Variants of an Antibody Fv Against the AP2 Domain-Containing Protein of Hylemonella gracilis

The site poses a mixed chemical problem. On the target, an AP2 domain-containing protein from Hylemonella gracilis, apolar side chains (Leu47, Phe49, Phe50, Trp70) lie among charged ones (Arg45, Arg69, Arg74, Glu66). A binder has to cover the first group without leaving the second unpaired. The strands that carry Arg45 to Phe49 also expose backbone that can take part in hydrogen bonds.

Target sequence: MNIHLENAFPVGKYLVSPLTRQTESGRYTAHVSIRSGRGQATHDRVLGFFPEFGTRESALQYAAVEGQRWLSQRHCNA

The binder is an antibody Fv, numbered sequentially along each chain rather than by an antibody scheme.

Starting Fv: VH: EVKLVESGGDLVKPGGSLKLSCAASGFTFSDYHMSWVRQTPDKRLEWVATILYDGSGSYYPDSVKGRFTISRDNAKNTLYLQIDSLKSEDTAIYFCARVFGSVYFDYWGQGTSVTVSS VL: DIVMTQSPATLSVTPGDRVSLSCRASQTIKDDLHWYQQKSHESPRLLIKFADELESGIPSRFSGSGSGSDFTLSINSVEPEDVGVYYCQNRYDGLVTFGGGTKLEIK

Co-folded model of the target and the binder:
Amino acid sequence: MNIHLENAFPVGKYLVSPLTRQTESGRYTAHVSIRSGRGQATHDRVLGFFPEFGTRESALQYAAVEGQRWLSQRHCNA
Amino acid sequence: EVKLVESGGDLVKPGGSLKLSCAASGFTFSDYHMSWVRQTPDKRLEWVATILYDGSGSYYPDSVKGRFTISRDNAKNTLYLQIDSLKSEDTAIYFCARVFGSVYFDYWGQGTSVTVSS
Amino acid sequence: DIVMTQSPATLSVTPGDRVSLSCRASQTIKDDLHWYQQKSHESPRLLIKFADELESGIPSRFSGSGSGSDFTLSINSVEPEDVGVYYCQNRYDGLVTFGGGTKLEIK
């Protein structure tokens, strides 16, 4: 079972992939990769978020929600 | 148009306290994380605080942690910075900034000046 | 913590010159690097996000490049209105860090 594929999901033309990394204190960071269209450098973006979490699952859930919010904010500002 | 207007800057003595305000308009304030960034007399920029869009978390660099408290009132579209135990190093222009996606500052106010002097 | 180092501290140029401003991170930050311009008596203004994405409303003579730890802001043909201080900025693990700035002036 490949858990990475199950975490990624589309939002319009973007592929949203929640990510996490464990810190030295044992907590988890929340990041999201946002990928669109064709190409390489201009279509892969990694956003880090301010909160840290006690579990990998809560960090990934937060990243998923905030990744969608970030895309919504880009549309409102455009 | 997005507008951010800071106020409350003053001349204060070391050890004093001050509360800065930032009135926001032209956007849905409760959708955005907000930050304070200061500019010292040598023109360097220093991030000093961020508060999440819903007020659920506040973050600071070690240089101000414990002395600065960021807060927001989403009903009044207002951001605050409480500065306690002021030091001469806190002398700066304090900018209110809107955070985009937890990453960069797409709108800045005009700043309010804080001078800490004996 | 990440240190952002900008060089040179001051750059004096003639209108029409192509110029490049350097920003170096103390560790790799991929493309999480953003540029701001501050004109005299003004607040900073976002120019470029994610190393090379021009912000809406910014003149096309501005461009950004780089990834990893070495980044460049370029102005293809400097105009007198470009005088000011330019800052790079990164966000890493709950910290926001600015470079020390590069002052651009006209000879």
């Amino acid at each position: 079972m490949n858990i990475h594929l199950e975490n990624a999901f589309p939002v319009g033309k973007y592929l949203v992939s929640p990510l996490t990394r464990q810190t030295e204190s044992g907590r988890y960071t929340a990041h999201v990769s946002i990928r669109s269209g064709r190409g390489q450098a201009t279509h892969d973006r990694v956003l880090g978020f301010f909160p840290e979490f006690g579990t990998r699952e809560s960090a990934l859930q937060y990243a998923a929600v905030e990744g969608q919010r970030w895309l919504s904010q880009r549309h409102c500002n455009a | 148009e997005v507008k951010l207007v800071e106020s409350g800057g003053d001349l204060v003595k070391p050890g004093g306290s001050l509360k800065l305000s930032c009135a926001a308009s032209g956007f849905t304030f409760s959708d955005y994380h907000m930050s304070w960034v200061r500019q010292t007399p040598d023109k360097r920029l220093e991030w000093v605080a961020t508060i999440l869009y819903d007020g659920s978390g506040s973050y600071y660099p070690d240089s101000v942690k414990g002395r600065f408290t960021i807060s927001r009132d989403n009903a009044k579209n207002t951001l605050y910075l409480q500065i306690d135990s002021l030091k001469s190093e806190d002398t700066a222009i304090y900018f209110c900034a809107r955070v985009f996606g937890s990453v960069y500052f797409d709108y800045w106010g005009q700043g309010t000046s804080v001078t800490v002097s004996s | 913590d990440i240190v952002m180092t900008q060089s040179p501290a001051t750059l004096s140029v003639t209108p029409g010159d192509r110029v490049s401003l350097s920003c170096r991170a103390s560790q790799t930050i991929k493309d999480d690097l953003h540029w701001y311009q501050q004109k005299s008596h003004e607040s900073p203004r976002l120019l470029i996000k994610f190393a090379d994405e021009l912000e809406s409303g910014i003149p096309s003579r501005f461009s950004g490049s780089g990834s990893g730890s070495d980044f460049t802001l370029s102005i293809n043909s400097v105009e007198p209105e470009d005088v000011g201080v330019y800052y790079c900025q990164n966000r890493y693990d709950g910290l926001v860090t600015f470079g020390g700035g590069t002052k651009l002036e006209i000879k």

In the starting model, VH Tyr53 packs against target Arg69, and VH Phe100 covers Trp70, Gln73, Arg74 and Asn77. On the light chain, VL Phe50 rests on Arg45, Leu47 and Trp70, VL Asp31 and VL Glu53 form salt bridges with target arginines, and VL Arg91 hydrogen-bonds to the backbone of Gly48 and Phe49. The structures and the binding outcomes here all come from computation; none has been measured. Each variant is compared with the incumbent, the best design so far.

1. The first variant carries the mutation V96Y in CDR-L3 of VL. Predicted binding is much weaker, and the starting design remains the incumbent. VL Val96 is a small apolar residue packed against target Phe50. The model does not place the tyrosine reliably. Its greater bulk may not fit the space that valine fills, though this is only an inference.

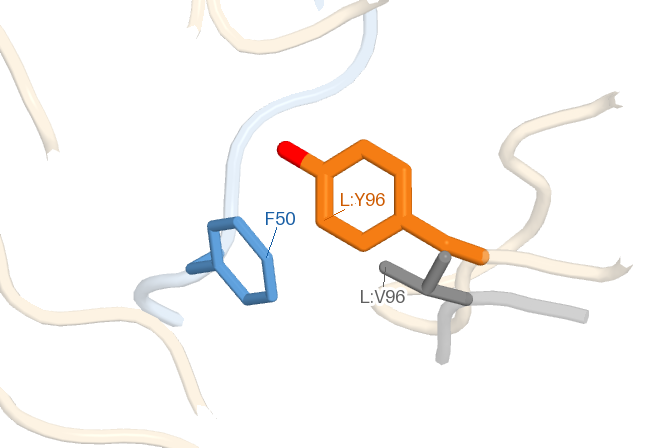
Close-up of VL V96Y near target Phe50, with the old side chain in gray, the new one in orange and the target residue in blue. These views use one predicted model apiece and draw its polar contacts as dashes; the text goes by what most predictions agree on, which may be fewer bonds.

2. Next comes Y104R, near the end of CDR-H3 in VH. It is predicted to be severely damaging, and the incumbent stands. VH Tyr104 has no lasting contact with the target in the incumbent, and the position of the arginine is uncertain. The contacts therefore do not explain so large a loss.

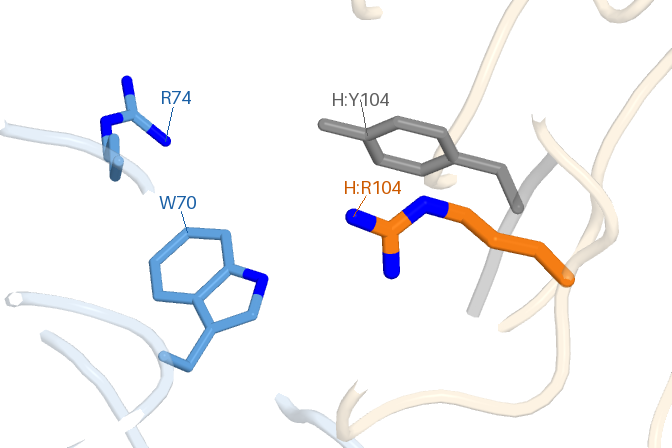
Close-up of VH Y104R with target residues Trp70 and Arg74.

3. The third variant, E53R in CDR-L2 of VL, comes out behind in the prediction, so the incumbent is kept. VL Glu53 forms salt bridges with target Arg45 and Arg74. The mutation reverses its charge, and the new side chain has no dependable modelled position. The likely reason for the loss is that a positive group now faces two positive partners.

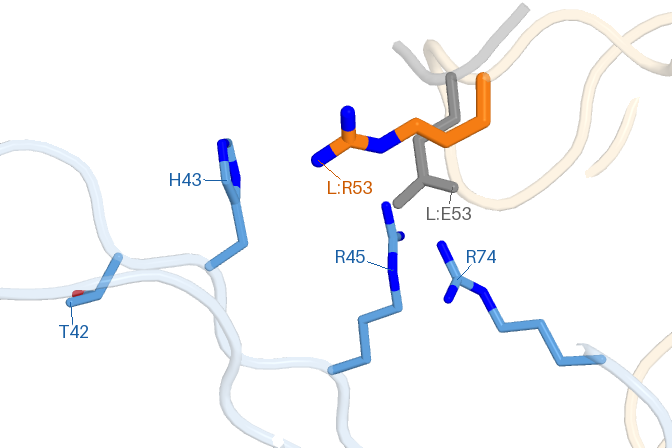
Close-up of VL E53R with target residues Thr42, His43, Arg45 and Arg74.

4. G94S, in CDR-L3 of VL, is predicted to be advantageous and becomes the new incumbent. VL Gly94 has only marginal contact with target Phe50, whereas the serine side chain hydrogen-bonds to that residue's backbone. This small polar group probably supplies the gain. It outweighs two less favorable changes: VL Asp93 now sits near the like-charged target Glu52, and VH Tyr32 no longer packs on Gln73.

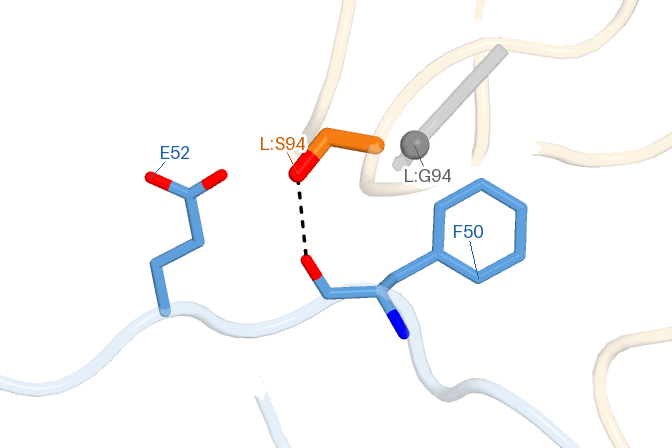
Close-up of VL G94S with target residues Phe50 and Glu52.

5. Three mutations are made together: H33F in CDR-H1 and T50I in CDR-H2 of VH, and D31E in CDR-L1 of VL. The predicted loss is large, and the incumbent is unchanged. Before the change, VH His33 lightly touches target Phe50 and Tyr62, VH Thr50 packs on Phe50, and VL Asp31 forms a salt bridge with Arg45. None of the three replacements is modelled with confidence. Since D31E preserves the charge, charge alone does not account for the result, and the loss cannot be assigned to any one mutation.

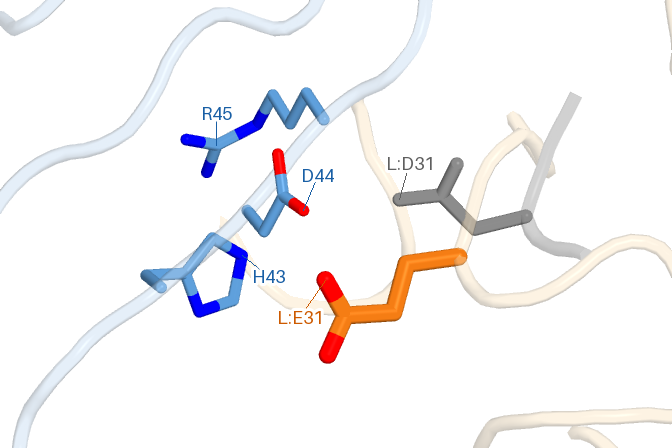
Close-up of VL D31E with target residues His43, Asp44 and Arg45.

6. G101L, in CDR-H3 of VH, is expected to reduce affinity sharply, and the incumbent is retained. VH Gly101 barely meets target Trp70. The leucine packs on that tryptophan, but neighboring VH Phe100 loses its own contact there, while VH Leu52 gains one with Pro51. The added bulk seems to displace a useful neighbor rather than add to it.

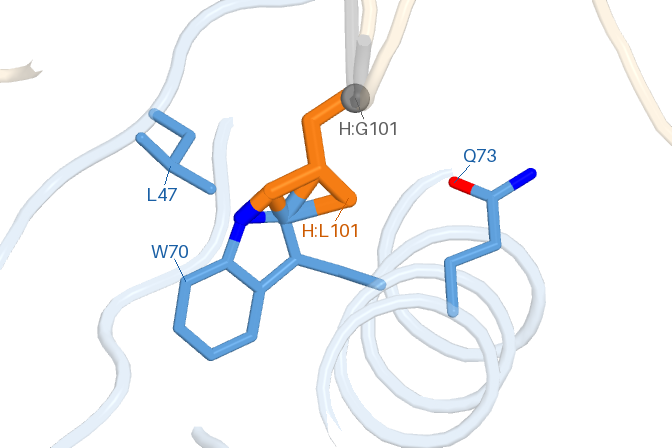
Close-up of VH G101L with target residues Leu47, Trp70 and Gln73.

7. S94N revisits the CDR-L3 position of VL that changed in variant 4. Predicted binding is weaker, so serine stays. The asparagine packs on target Phe50 but lacks serine's hydrogen bond to the Phe50 backbone. The like-charge approach of VL Asp93 to Glu52 also disappears, which should help, yet the variant still falls behind. The lost hydrogen bond is the likeliest reason.

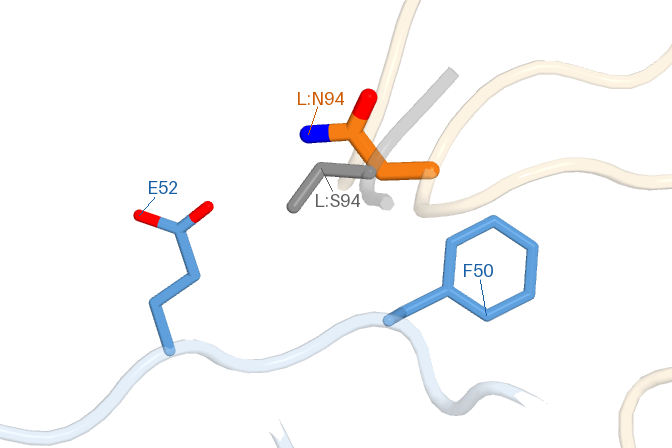
Close-up of VL S94N with target residues Phe50 and Glu52.

8. G101H places a larger, polar ring at the same CDR-H3 glycine of VH. Despite new contacts, it comes out far behind in the prediction, and the incumbent holds. The histidine packs on target Arg69, Trp70 and Gln73 and hydrogen-bonds to Gln73. In exchange, VH Asp31 loses its backbone hydrogen bond to Gln73, and VH Tyr53 no longer packs on Arg69. As with leucine, a bulky side chain here appears to cost more than it brings.

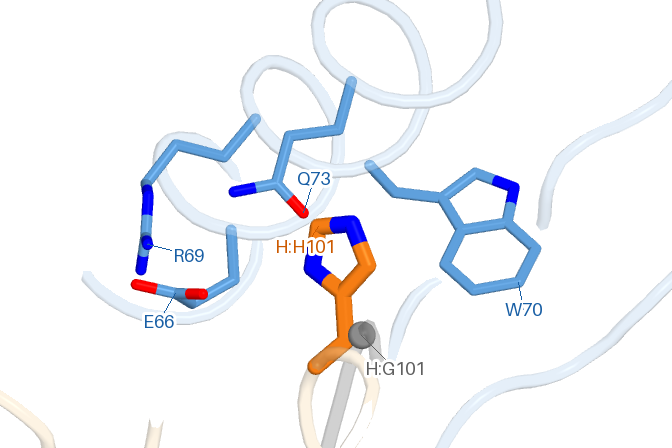
Close-up of VH G101H with target residues Glu66, Arg69, Trp70 and Gln73.

9. This variant combines G101S in CDR-H3 of VH with F50R in CDR-L2 and Y92V in CDR-L3 of VL. The combination is predicted to be strongly damaging, and the incumbent remains. VL Phe50 packs on target Arg45, Leu47 and Trp70, while VH Gly101 and VL Tyr92 only graze Trp70 and Arg21. No replacement has a trustworthy position. An arginine beside Arg45 could plausibly be repelled, but the three effects cannot be separated.

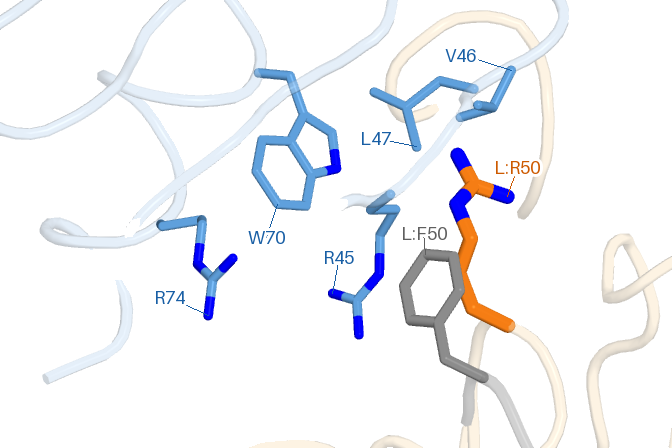
Close-up of VL F50R with target residues Arg45, Val46, Leu47, Trp70 and Arg74.

10. D31P, in CDR-H1 of VH, is predicted to be tolerated. Binding is essentially level with the incumbent, which is not replaced. The backbone of VH Asp31 hydrogen-bonds to target Arg69 and Gln73, and with proline only the bond to Arg69 remains. The level result suggests that the Gln73 bond contributes little on its own.

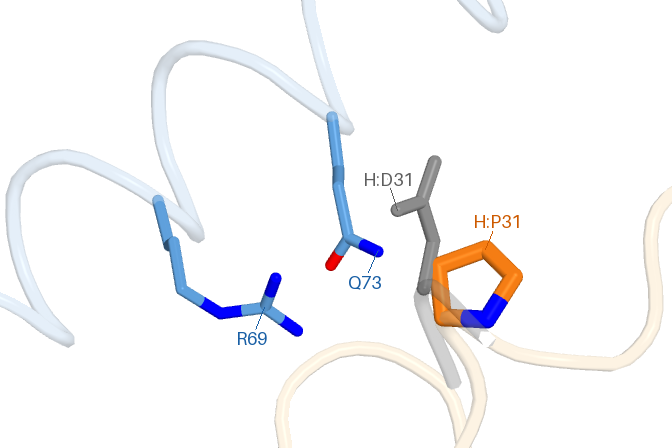
Close-up of VH D31P with target residues Arg69 and Gln73.

11. Y53M in CDR-H2 and F100I in CDR-H3 of VH are joined by F50Y in CDR-L2 of VL. Predicted binding is much weaker, and the incumbent persists. The three original aromatic residues pack respectively on target Arg69, on Trp70 and Arg74, and on Arg45, Leu47 and Trp70. The model gives no clear position for any of the replacements. The mutations alter three packing positions at once, so their separate costs are unknown.

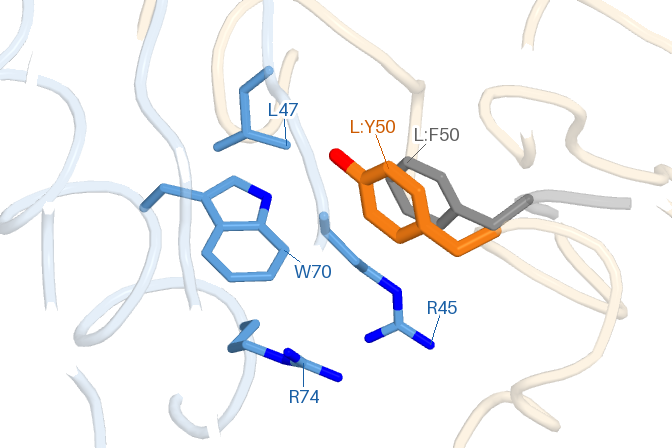
Close-up of VL F50Y with target residues Arg45, Leu47, Trp70 and Arg74.

12. F50E tests the CDR-L2 position of VL on its own. A large loss is predicted, and phenylalanine is kept. A negative charge might have been expected to suit neighboring target Arg45, yet the glutamate has no reliable modelled position. Replacing an apolar ring that covers Leu47 and Trp70 with a charged group probably costs more than any attraction returns.

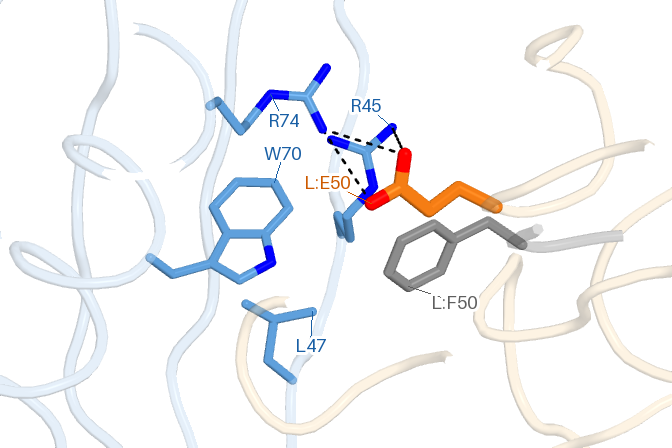
Close-up of VL F50E with target residues Arg45, Leu47, Trp70 and Arg74.

13. Y53R, in CDR-H2 of VH, is expected to enhance affinity and is carried forward as the new incumbent. VH Tyr53 packs on target Arg69. The arginine still does so, despite the like charge, and adds a salt bridge with Glu66. That new charge pair is the likely source of the gain. VH Tyr32 also packs on Gln73 again, VH Leu52 meets Pro51, and VL Asp93 is no longer close to Glu52.

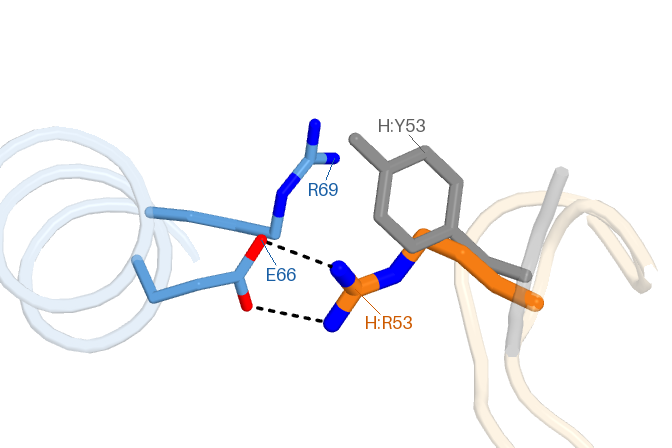
Close-up of VH Y53R with target residues Glu66 and Arg69.

14. D32N in CDR-L1 of VL is combined with L95S and V96Y in CDR-L3. The set comes out behind in the prediction, leaving the incumbent in place. VL Asp32 and Leu95 have no lasting target contact beforehand. Afterward, Asn32 just reaches Val46 and Ser95 still makes no steady contact. Tyr96 packs on Phe50, as valine did, and VH Trp47 joins it there. These contacts do not reveal why the variant loses.

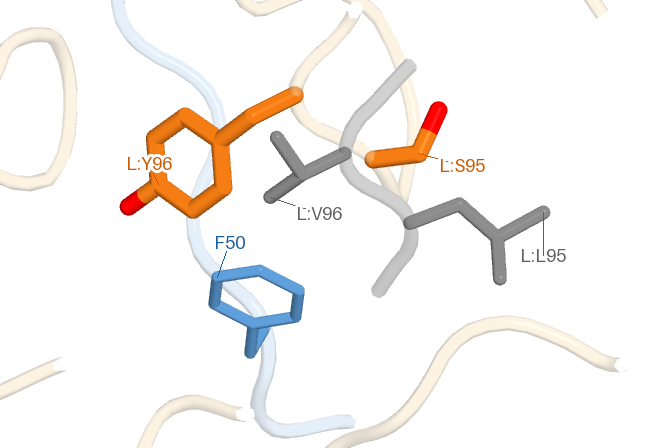
Close-up of VL V96Y and L95S with target residue Phe50.

15. F100M, in CDR-H3 of VH, is made alone. Predicted binding is weaker, so phenylalanine stays for now. VH Phe100 packs on target Trp70, Gln73, Arg74 and Asn77, while the methionine keeps only Gln73 and Arg74. Losing the aromatic ring's contact with Trp70 is a reasonable explanation.

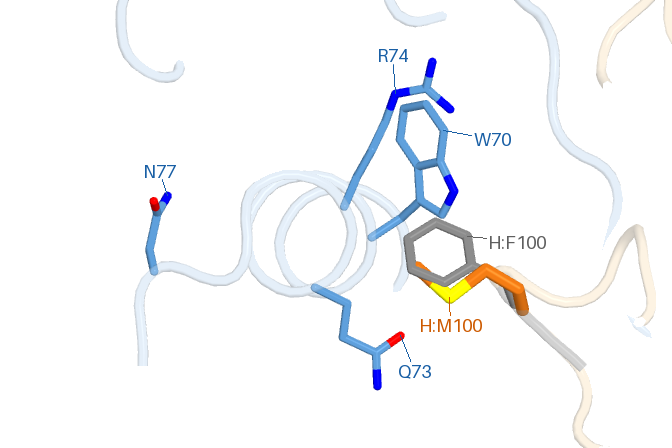
Close-up of VH F100M with target residues Trp70, Gln73, Arg74 and Asn77.

16. G101S, now isolated from the other mutations of variant 9, is predicted to be damaging, and the incumbent keeps its glycine. VH Gly101 lightly touches target Phe49, Trp70 and Gln73, whereas the serine packs on Trp70. Even this small side chain gives a predicted loss, which suggests that the position has little room to spare.

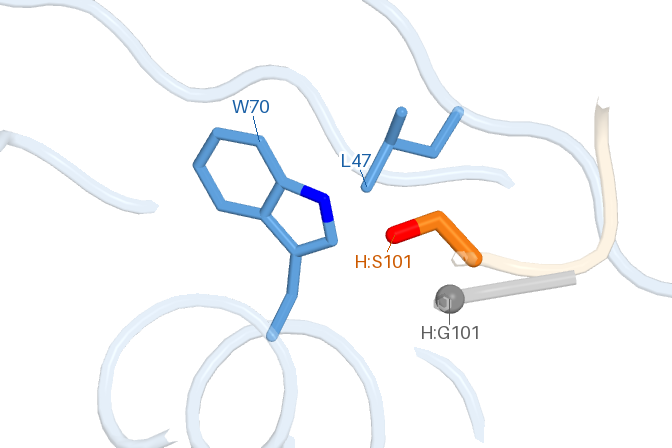
Close-up of VH G101S with target residues Leu47 and Trp70.

17. F100M returns in VH, this time with D31R and D32N in CDR-L1 of VL. Together they give a predicted gain, and this variant becomes the incumbent. The methionine now packs on target Trp70, Gln73 and Arg74. VL Arg31 gives up the salt bridge that aspartate made with Arg45 and only skims His43 and Asp44, while Asn32 skims Val46. Elsewhere, VH Trp47 packs on Phe50, VH Val103 on Leu47, and VH Tyr104 hydrogen-bonds to Trp70. F100M loses when made alone, so the gain depends on the combination, and the share of each light-chain mutation is unresolved.

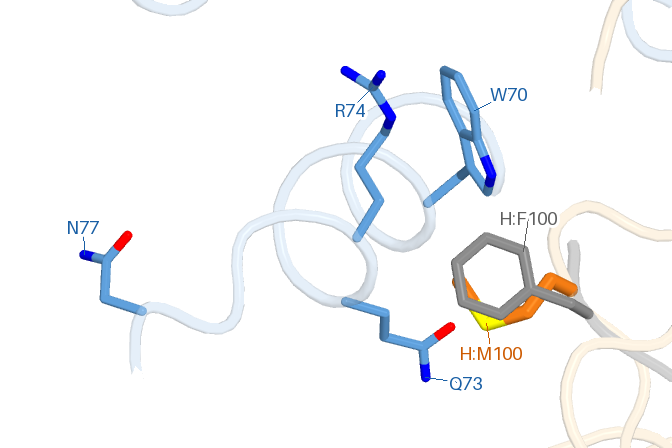
Close-up of VH F100M with target residues Trp70, Gln73, Arg74 and Asn77.

18. L52V, in CDR-H2 of VH, shortens an apolar side chain. Predicted binding is weaker, and the incumbent is unchanged. VH Leu52 packs on target Pro51, which the valine scarcely reaches. VH Ser102 gains a hydrogen bond to the Gly48 backbone but stops packing on Phe50. The smaller side chain probably covers too little of the proline.

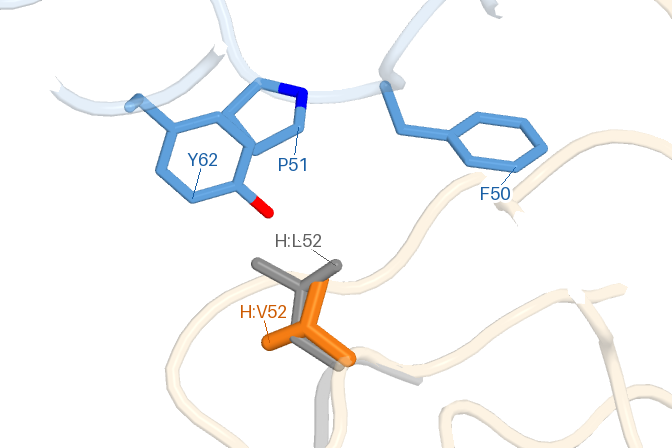
Close-up of VH L52V with target residues Phe50, Pro51 and Tyr62.

The overall best design is therefore variant 17, which carries Y53R and F100M in VH and D31R, D32N and G94S in VL. Its predicted binding is far stronger than that of the starting Fv, and its interface is modelled with confidence.

Final Fv: VH: EVKLVESGGDLVKPGGSLKLSCAASGFTFSDYHMSWVRQTPDKRLEWVATILRDGSGSYYPDSVKGRFTISRDNAKNTLYLQIDSLKSEDTAIYFCARVMGSVYFDYWGQGTSVTVSS VL: DIVMTQSPATLSVTPGDRVSLSCRASQTIKRNLHWYQQKSHESPRLLIKFADELESGIPSRFSGSGSGSDFTLSINSVEPEDVGVYYCQNRYDSLVTFGGGTKLEIK

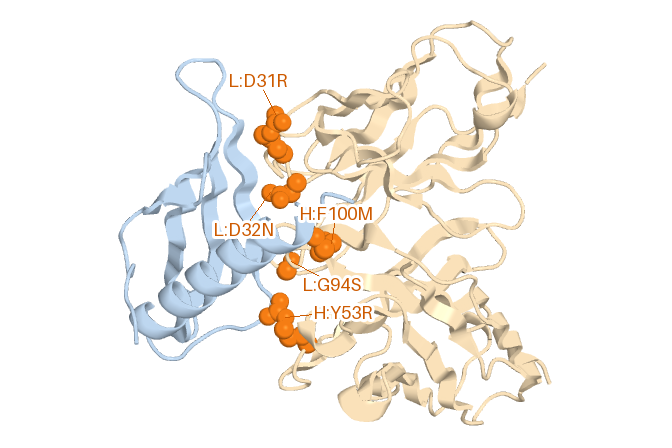
The whole final complex, with the target in pale blue, the binder in pale orange and the side chains that differ from the start as orange spheres.

What this target wants from a binder

The predictions favor an apolar core framed by matched charges. VL position 50 calls for phenylalanine over Arg45, Leu47 and Trp70. Glutamate fails there alone, while arginine and tyrosine fail only in combinations, so the evidence against those two is less direct. VH position 52 favors leucine over valine against Pro51. At VL position 96, valine is the safer choice near Phe50, since tyrosine loses both alone and in company.

Charge should follow the target's own pattern. At VH position 53, arginine can pair with Glu66 while packing on Arg69. At VL position 53, glutamate suits Arg45 and Arg74, and arginine does not. VL position 31 is less clear: aspartate pairs with Arg45, yet arginine appears in the best design, where VL Glu53 still pairs with Arg45.

Small residues matter too. VL position 94 favors serine, which can hydrogen-bond to the Phe50 backbone, over glycine or asparagine. VH position 101 is best left as glycine, because serine, histidine and leucine all lose when tried alone, the two larger ones most heavily. VH Tyr104 is also worth keeping: arginine is strongly disfavored there, and in the final model the tyrosine packs on and hydrogen-bonds to Trp70.

Context decides VH position 100. Methionine falls behind phenylalanine alone but belongs to the winning combination with the VL changes at 31 and 32. VH position 31 is more forgiving, as proline performs about as well as aspartate. The mutations to avoid are those that put bulk at VH 101, a charge in place of VL Phe50, or a positive group at VL 53.